Antibody Fv variants against a halobacterial output domain-containing protein

Target, a halobacterial output domain-containing protein or one domain of it: MTTPSTRVVEAVAEFRDVDPAELPPLYDVVDPDALDALFDSTGTSSSRREGTVEFVYAGIFVRVDASGGVELTSAADPE

Starting Fv: VH: QVQLQQSGPELVKPGASVKISCKASGYTFTTRSISWVKQRPGEGPEWIGRIQPLEGKTSSTGKFKDKATLTADKSSNTAYIHLSSLTSEDSAVYFCARKQFSFSPDYWGQGTTLTVSS VL: DIQMTQSPASLSASVGEAVTITCRLSENANNYVAWYQQKQGKSPQLLVYRADDLEEGVPSRFSGSGSGTQFSLKINSLQPEDFGTYYCQHSSVRLSTFGGGTKLEIK

Structure prediction before any mutation:
């Protein structure tokens, strides 16, 4: 099962065109264990009403929704 | 739902060029790279390259660097592959595919058949 | 560049059997290995990504495993819809490579 924190790092690595190991640590901007704990073992937050987590990571605006979906936009080039 | 709609089949003569389009919908186009894949009849898929639409960054295998040029138009949510100096070896189905987590394609276009015939 | 050797090239099996397809990389790599099923005339369909993560909607009879240089796709209790061609793929942010394929046929 892919955790939300792993999905974020991989998505941002693709967006920034760098290997994941070259990114700054995710914990610099969000607690990865806390982010992952928003979802049960099935990778969804089915017992919660709604909610999103939003932050800027490596210059990218990141949104993680209650289903564990990851959405990115460039903070420098918002479309 | 994510959808990648490719342009229709092409029949061209050797030496010509062709441009195949891949229109994306159902997600924010600039957030994921688009890969291009070639598949000749009876053969497995062959990865050509990818484009990151936000900044237009590309990468491709050496085999295709002088054959294929990848571009994207953010205003129309469309990726393109331009194939030049066509020969019969270029006859194939060409797919576009959206890259997802783990850098693997998750959604594929329907394919565009290119036939290069004299 | 990473070379991928997929085996076997073809495989015959009966409905209800289990099969294993392997993919070997020319060098130790991260776990960004995916598996696809392709029906004749159709686009490839993602089954497994990151070596052992099952894509949403894929039946649990499919499983992936492996690390380093060897990766496997296992199909338990084959169904009629599972016959087709299977491909492994290794991907990095910038480059990707497919294996040569395994044609899975009804016995």
């Amino acid at each position: 099962m892919t955790t939300p924190s792993t999905r974020v790092v991989e998505a941002v690595a693709e967006f920034r065109d760098v290997d994941p190991a070259e990114l700054p640590p995710l914990y610099d901007v969000v607690d990865p264990d806390a982010l992952d704990a928003l979802f049960d073992s099935t990778g969804t937050s089915s017992s919660r009403r709604e909610g999103t987590v939003e932050f800027v990571y490596a210059g990218i605006f990141v949104r993680v929704d209650a289903s564990g979906g990851v959405e990115l936009t460039s903070a420098a080039d918002p479309e | 739902q994510v959808q990648l709609q490719q342009s229709g089949p092409e029949l061209v003569k050797p030496g010509a060029s062709v441009k195949i389009s891949c229109k994306a919908s159902g997600y924010t186009f600039t957030t994921r790279s688009i890969s291009w894949v070639k598949q000749r009849p009876g053969e497995g898929p062959e990865w050509i390259g990818r484009i990151q639409p936000l900044e237009g960054k590309t990468s491709s295998t050496g085999k295709f660097k002088d054959k294929a040029t990848l571009t994207a138009d953010k205003s129309s949510n469309t990726a393109y592959i331009h194939l030049s100096s066509l020969t019969s070896e270029d006859s194939a189905v060409y797919f576009c595919a959206r890259k997802q987590f783990s850098f693997s394609p998750d959604y594929w276009g329907q394919g565009t058949t290119l036939t290069v015939s004299s | 560049d990473i070379q991928m050797t997929q085996s076997p090239a073809s495989l015959s099996a009966s409905v209800g059997e289990a099969v294993t397809i392997t993919c070997r990389l020319s060098e130790n790599a991260n776990n960004y290995v995916a598996w696809y099923q392709q029906k004749q005339g159709k686009s490839p369909q993602l089954l497994v990504y990151r070596a052992d993560d099952l894509e949403e909607g894929v039946p649990s009879r499919f499983s992936g495993s492996g690390s380093g240089t060897q990766f496997s796709l296992k199909i338990n209790s084959l169904q009629p819809e599972d016959f087709g061609t299977y491909y492994c793929q290794h991907s990095s942010v910038r480059l990707s490579t497919f294996g040569g394929g395994t044609k899975l046929e009804i016995k």

The site covers a target helix bearing Arg7, Glu10, Glu14 and Phe15, the nearby Asp17 and Pro20, the N-terminus, and a strand from Gly68 to Ser74. At the start, heavy Arg50 and Lys99 and light Arg50 and Arg94 form salt bridges with its acidic residues. Binder residues are marked heavy or light and numbered sequentially along each chain, not by an antibody scheme. All structures and outcomes here are computed predictions that have not been checked by measurement.

Heavy Ser102Thr + light Asp53Val likely makes the Fv a looser binder than the starting design. Heavy Ser102 has a backbone hydrogen bond to target Glu10, while light Asp53 only grazes target Met1 and Thr2. The variant cannot be placed reliably on the target, so its contacts are unknown and neither replacement can be singled out. The starting design remains the current lead.

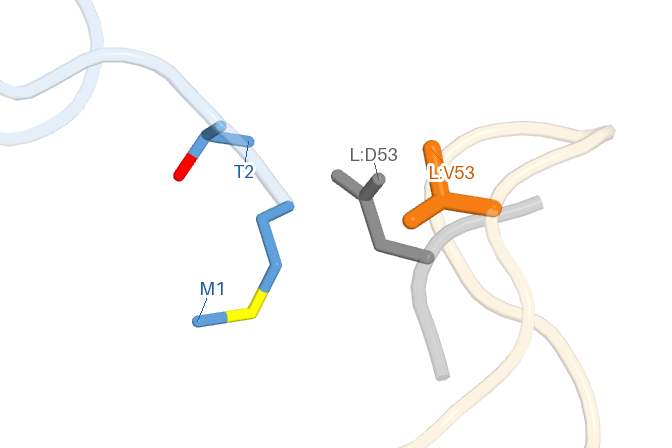
Light Asp53Val near target Met1 and Thr2, with the old side chain gray, the new one orange and target residues blue. In every panel, a dashed line is a polar contact in that particular model; the text follows the consensus of the predictions, so the two can differ.

With heavy Ser102Leu alone, predicted affinity decreases relative to the current lead. No dependable binding arrangement emerges. Leucine could in principle keep the backbone bond to target Glu10, so the side chain is the probable cause: a bulky hydrocarbon may sit poorly beside that carboxylate.

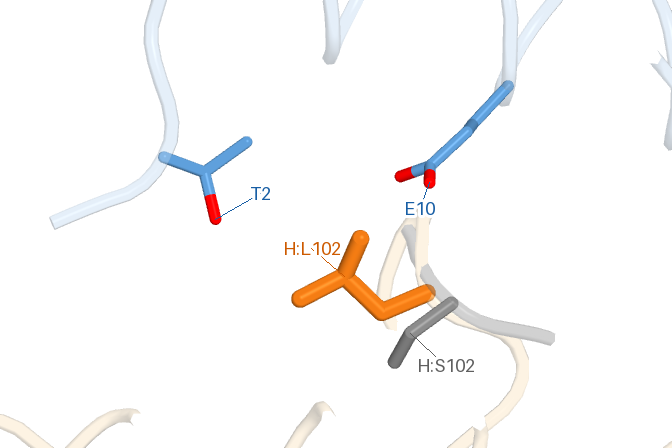
Heavy Ser102Leu with target Thr2 and Glu10.

Of the current lead and the heavy Thr31Ser + heavy Phe101Trp variant, the better predicted binder is the variant. Heavy position 31 gives up a marginal contact with target Leu72. At heavy 101, phenylalanine lies against target Arg7 and Ala11, whereas tryptophan rests on Arg7, where its broad ring may suit the guanidinium group. Elsewhere, heavy Arg50 gains a salt bridge to target Glu14, heavy Ser102 a further hydrogen bond to target Glu10, and light Arg94 a hydrogen bond to the backbone of target Asp17. The interface may be seating better as a whole. Both replacements are carried forward, with the credit undivided.

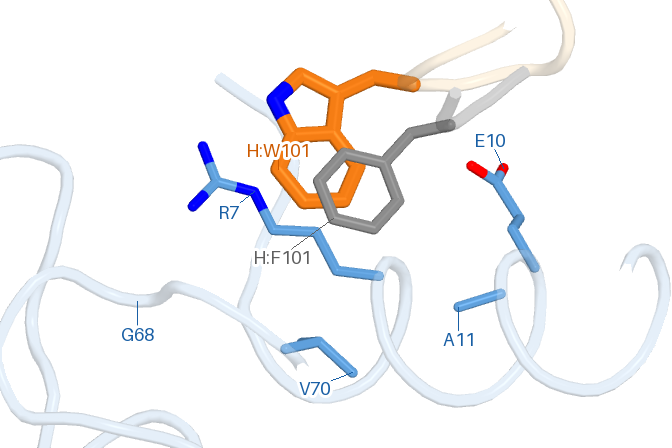
Heavy Phe101Trp with target Arg7, Glu10, Ala11, Gly68 and Val70.

The heavy Ser102Glu + heavy Phe103Ile variant is predicted to bind far less tightly than the current lead. In the lead, heavy Ser102 hydrogen-bonds to target Glu10, and heavy Phe103 covers target Glu10 and Pro20. The variant has no trustworthy placement. Repulsion between carboxylates and loss of the flat aromatic surface are both plausible causes.

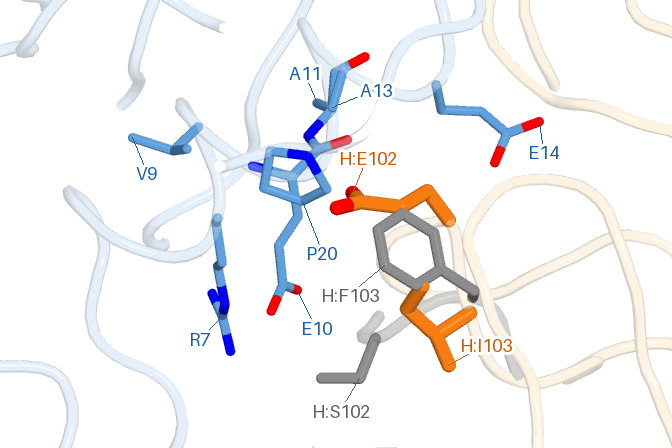
Heavy Ser102Glu + heavy Phe103Ile laid onto the earlier design's pose, near target Glu10, Glu14 and Pro20.

When heavy Thr28Ile + heavy Ser102Asn is introduced into the current lead, modelled binding declines. Heavy position 28 loses a faint contact with target Glu71. Heavy Asn102 merely brushes target Glu10, without serine's hydrogen bonds, and new packing of heavy Trp101 on target Ala11 does not make up the difference. Asparagine is polar too, so serine's small size may matter as well as its polarity.

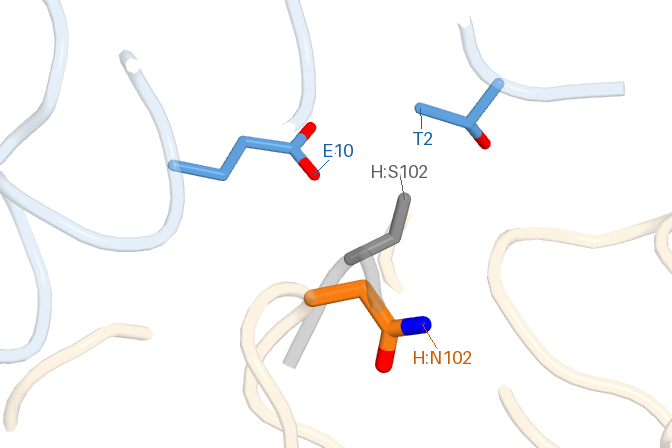
Heavy Ser102Asn with target Thr2 and Glu10.

Adding heavy Lys99Arg + heavy Trp101Phe is expected to leave binding about the same. Arginine preserves lysine's salt bridge to target Glu14. The restored phenylalanine contacts target Thr2, Arg7 and Ala11, where tryptophan contacts Arg7. Both positions may tolerate a like-for-like exchange, although opposing effects could also cancel. The current lead keeps heavy Lys99 and Trp101.

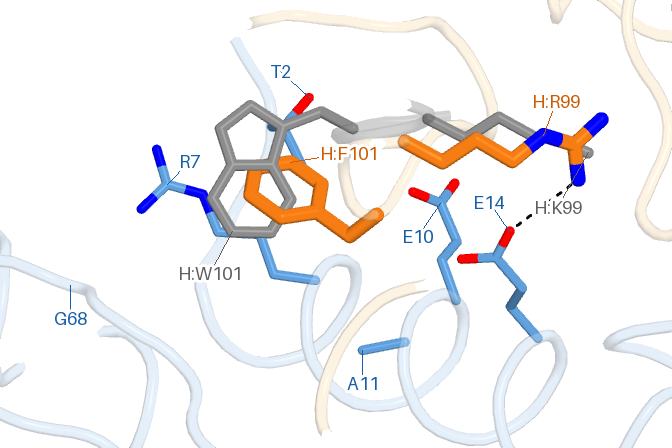
Heavy Lys99Arg + heavy Trp101Phe with target Thr2, Arg7, Ala11 and Glu14.

Heavy Arg32Asn + heavy Arg50Gly + heavy Lys99Leu + light Asp53Leu is predicted to make a far looser binder than the current lead. In the lead, heavy Arg50 forms salt bridges with target Glu14 and Asp17, and heavy Lys99 with Glu14. Light Asp53 hydrogen-bonds to target Met1 and Thr2, and heavy Arg32 just reaches target Val70. The variant yields no convincing complex. Stripping positive charge from opposite an acidic patch is a likely reason, though no replacement is isolated.

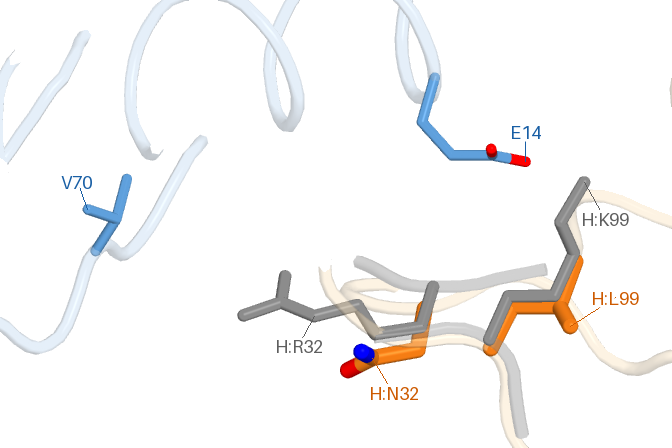
Heavy Arg32Asn + heavy Lys99Leu laid onto the earlier design's pose, with target Glu14 and Val70.

With light Arg94Ile, computed affinity falls below that of the current lead. Arginine packs against target Asp17, forms a salt bridge with it and hydrogen-bonds to its backbone. Isoleucine retains only the packing. Because this is a single replacement, it is good evidence that the polar interactions contribute beyond simple surface contact.

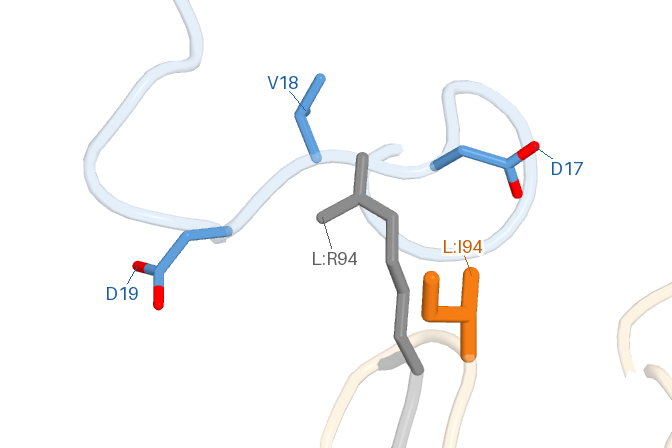
Light Arg94Ile with target Asp17, Val18 and Asp19.

Between the current lead and the light Tyr49Gly + light Arg50Pro variant, the prediction favors the current lead. Light Arg50 forms a salt bridge with target Glu10, and the framework residue light Tyr49 skims target Met1 and Thr2. Neither new residue holds a lasting contact. The missing salt bridge probably matters, and adjacent glycine and proline may also disturb the local backbone.

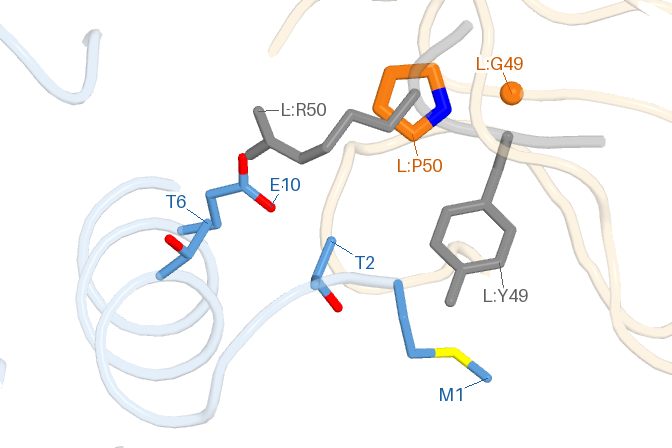
Light Tyr49Gly + light Arg50Pro with target Met1, Thr2, Thr6 and Glu10.

The heavy Leu54Tyr variant is predicted to bind more tightly than the current lead. Leucine rests on target Phe15. Tyrosine keeps that contact, packs against target Ser74 and hydrogen-bonds to target Ser74 and Asp77, while light Arg50 gains contact with target Thr2. A ring tipped with a hydroxyl appears well suited to this spot, where an aromatic side chain borders polar ones. The replacement is carried forward.

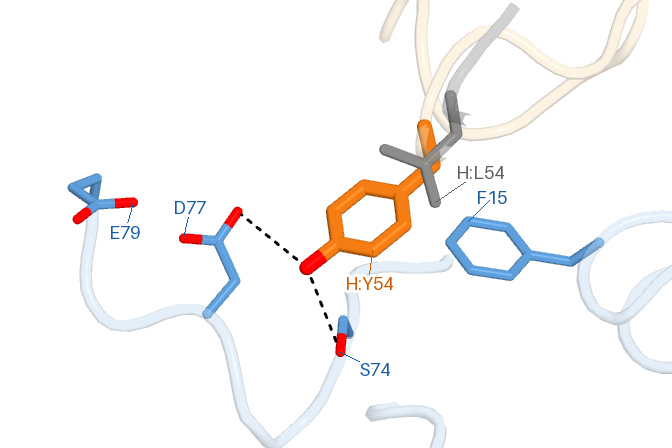
Heavy Leu54Tyr with target Phe15, Ser74, Asp77 and Glu79.

When heavy Thr30Ser + heavy Tyr54Thr + light Tyr49Phe + light Asp53Glu is introduced, predicted binding declines from that of the current lead. Heavy Thr54 still meets target Phe15 but lacks tyrosine's contacts with target Ser74 and Asp77. Heavy 30 and light 49 stay peripheral, and light Glu53 keeps the hydrogen bonds to target Thr2 but not the one to Met1. Light Arg50 gains a hydrogen bond to target Thr2, yet heavy Ser102 loses its backbone bond to target Glu10 and heavy Phe103 leaves target Pro20. Losing heavy Tyr54 is a reasonable explanation, though the other replacements may contribute.

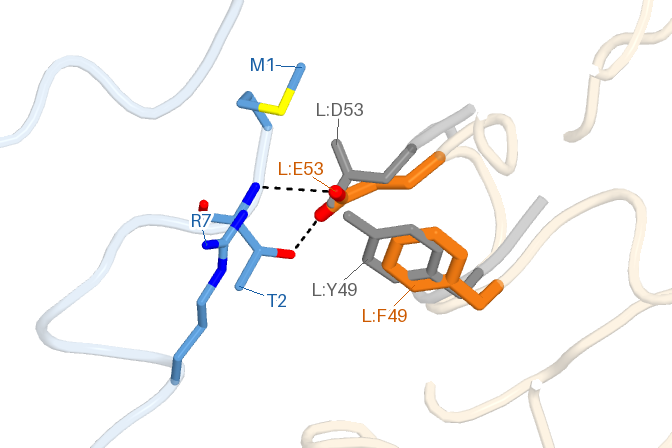
Light Tyr49Phe + light Asp53Glu with target Met1, Thr2 and Arg7.

Adding heavy Ser33Leu + heavy Tyr54Glu to the current lead is expected to make binding much weaker. The variant's position on the target is too uncertain to read contacts from. Leucine lacks the hydroxyl with which heavy Ser33 bonds to target Glu14, and may crowd that residue. Glutamate removes the ring from target Phe15 and would bring negative charge toward target Asp77.

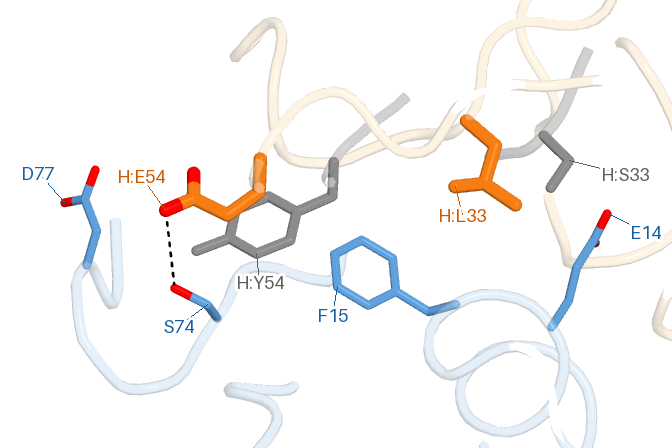
Heavy Ser33Leu + heavy Tyr54Glu with target Glu14, Phe15, Ser74 and Asp77.

Heavy Thr28Ala + heavy Phe103Ile makes the Fv, by prediction, a far looser binder than the current lead. In the lead, heavy Thr28 packs and hydrogen-bonds with target Glu71, and heavy Phe103 spans target Glu10, Glu14 and Pro20. No reliable complex is obtained for the variant. Heavy Phe103Ile again accompanies a large drop, which points to the ring, although it has a partner replacement each time.

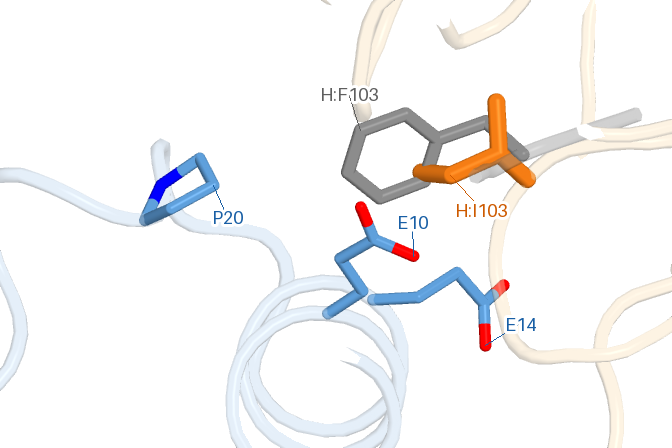
Heavy Phe103Ile with target Glu10, Glu14 and Pro20.

With heavy Ser31Gly + light Tyr32Phe, modelled affinity decreases relative to the current lead. Each replacement removes a hydroxyl. Heavy Ser31 hydrogen-bonds to the backbone of target Leu72, whereas glycine only grazes target Phe15 and Leu72. Light Phe32 still lies against target Glu10 but loses tyrosine's hydrogen bond to it. Heavy Trp101 also parts from target Val70, light Val93 parts from target Glu14, and heavy Ser102 loses its backbone bond to target Glu10. Either hydroxyl may therefore help position the wider interface.

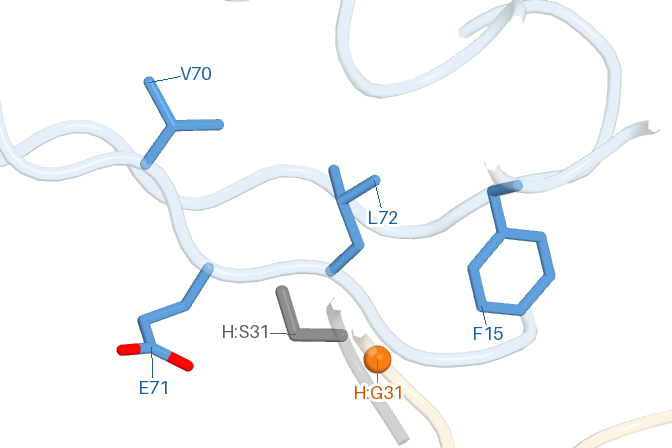
Heavy Ser31Gly with target Phe15, Val70, Glu71 and Leu72.

Of the current lead and the heavy Arg32Tyr + heavy Gln100Gly + light Ser92Thr + light Leu95Ser variant, the better predicted binder is the variant. Heavy Tyr32 keeps arginine's hydrogen bond to the backbone of target Val70 and adds packing on that hydrophobic residue. Light Thr92 just reaches target Glu14. Heavy 100 and light 95 make no lasting contact before or after, so any effect from them is presumably indirect. Heavy Ser33 gains packing on target Glu14, and heavy Tyr54 gains packing on target Thr73 and a bond to the backbone of Ser74. Against this, hydrogen bonds are lost from heavy Thr28 to target Glu71 and from light Asp53 to target Met1, as is the backbone bond of heavy Ser102 to target Glu10. A closer fit along the strand may explain the gain, but no replacement is isolated. All four are carried forward.

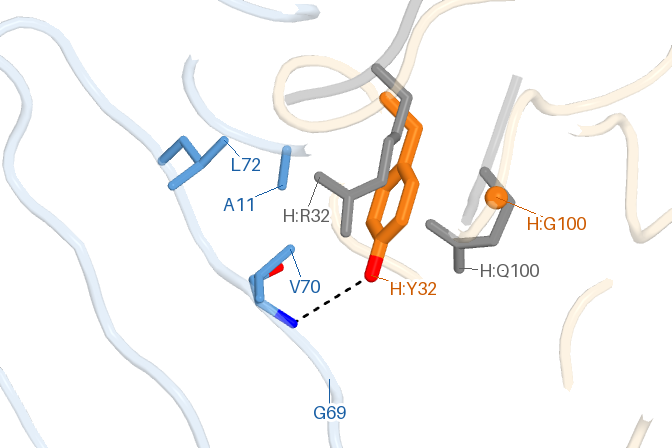
Heavy Arg32Tyr + heavy Gln100Gly with target Ala11, Gly69, Val70 and Leu72.

The heavy Ser33Gly + light Arg94Thr variant is computed to bind far less tightly than the current lead. Glycine gives up serine's hydrogen bond and packing with target Glu14, and threonine gives up arginine's salt bridge, hydrogen bond and packing with target Asp17; only glancing contacts remain. Heavy Arg50 also loses its bridge to target Glu14, and light Tyr32 its hold on target Glu10. New packing of heavy Gln52 on target Glu14 and a restored backbone bond from heavy Ser102 to target Glu10 do not compensate, probably because the grip loosens across the whole acidic patch.

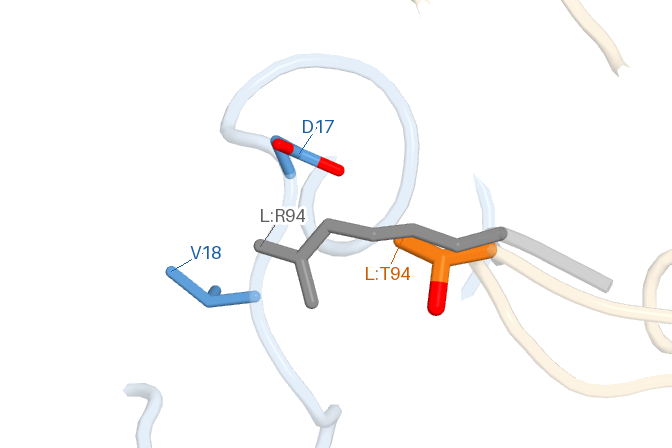
Light Arg94Thr with target Asp17 and Val18.

The best design overall carries heavy Thr31Ser + Arg32Tyr + Leu54Tyr + Gln100Gly + Phe101Trp and light Ser92Thr + Leu95Ser. It is predicted to bind far better than the starting Fv, with moderate confidence in the modelled interface.

Final Fv: VH: QVQLQQSGPELVKPGASVKISCKASGYTFTSYSISWVKQRPGEGPEWIGRIQPYEGKTSSTGKFKDKATLTADKSSNTAYIHLSSLTSEDSAVYFCARKGWSFSPDYWGQGTTLTVSS VL: DIQMTQSPASLSASVGEAVTITCRLSENANNYVAWYQQKQGKSPQLLVYRADDLEEGVPSRFSGSGSGTQFSLKINSLQPEDFGTYYCQHSTVRSSTFGGGTKLEIK

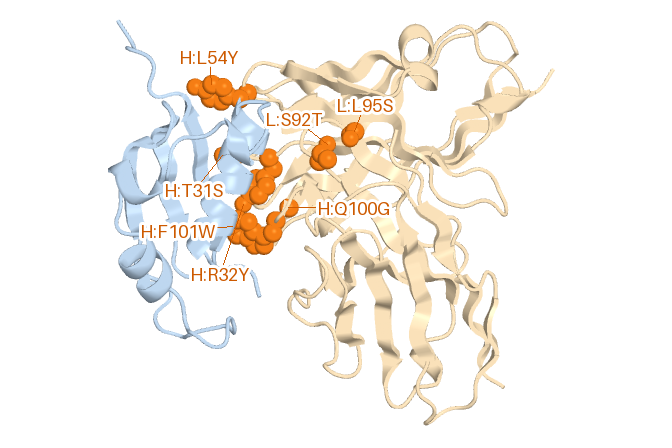
The whole final complex, with the target pale blue, the binder pale orange and side chains that differ from the start as orange spheres.

The predictions favor a binder that surrounds target Glu10, Glu14 and Asp17 with positive charges and hydroxyls. Light Arg50, light Tyr32 and heavy Ser102 serve target Glu10. Heavy Ser33, Arg50 and Lys99 serve target Glu14, with arginine apparently acceptable at heavy 99. Light Arg94 and heavy Arg50 hold target Asp17. Around this polar center, aromatic side chains are favored: tyrosine at heavy 54 for target Phe15 and Ser74, phenylalanine at heavy 103 over the helix, tryptophan or phenylalanine at heavy 101 against target Arg7, and possibly tyrosine at heavy 32 on target Val70.

The predictions disfavor replacing the salt-bridging residues with neutral ones, removing hydrogen-bonding hydroxyls, enlarging heavy Ser102, trading the ring of heavy Phe103 for isoleucine, and placing glutamate opposite the target's acids. Single replacements support the preferences at heavy 54, heavy 102 and light 94; the rest are inferred from combined replacements and their contacts.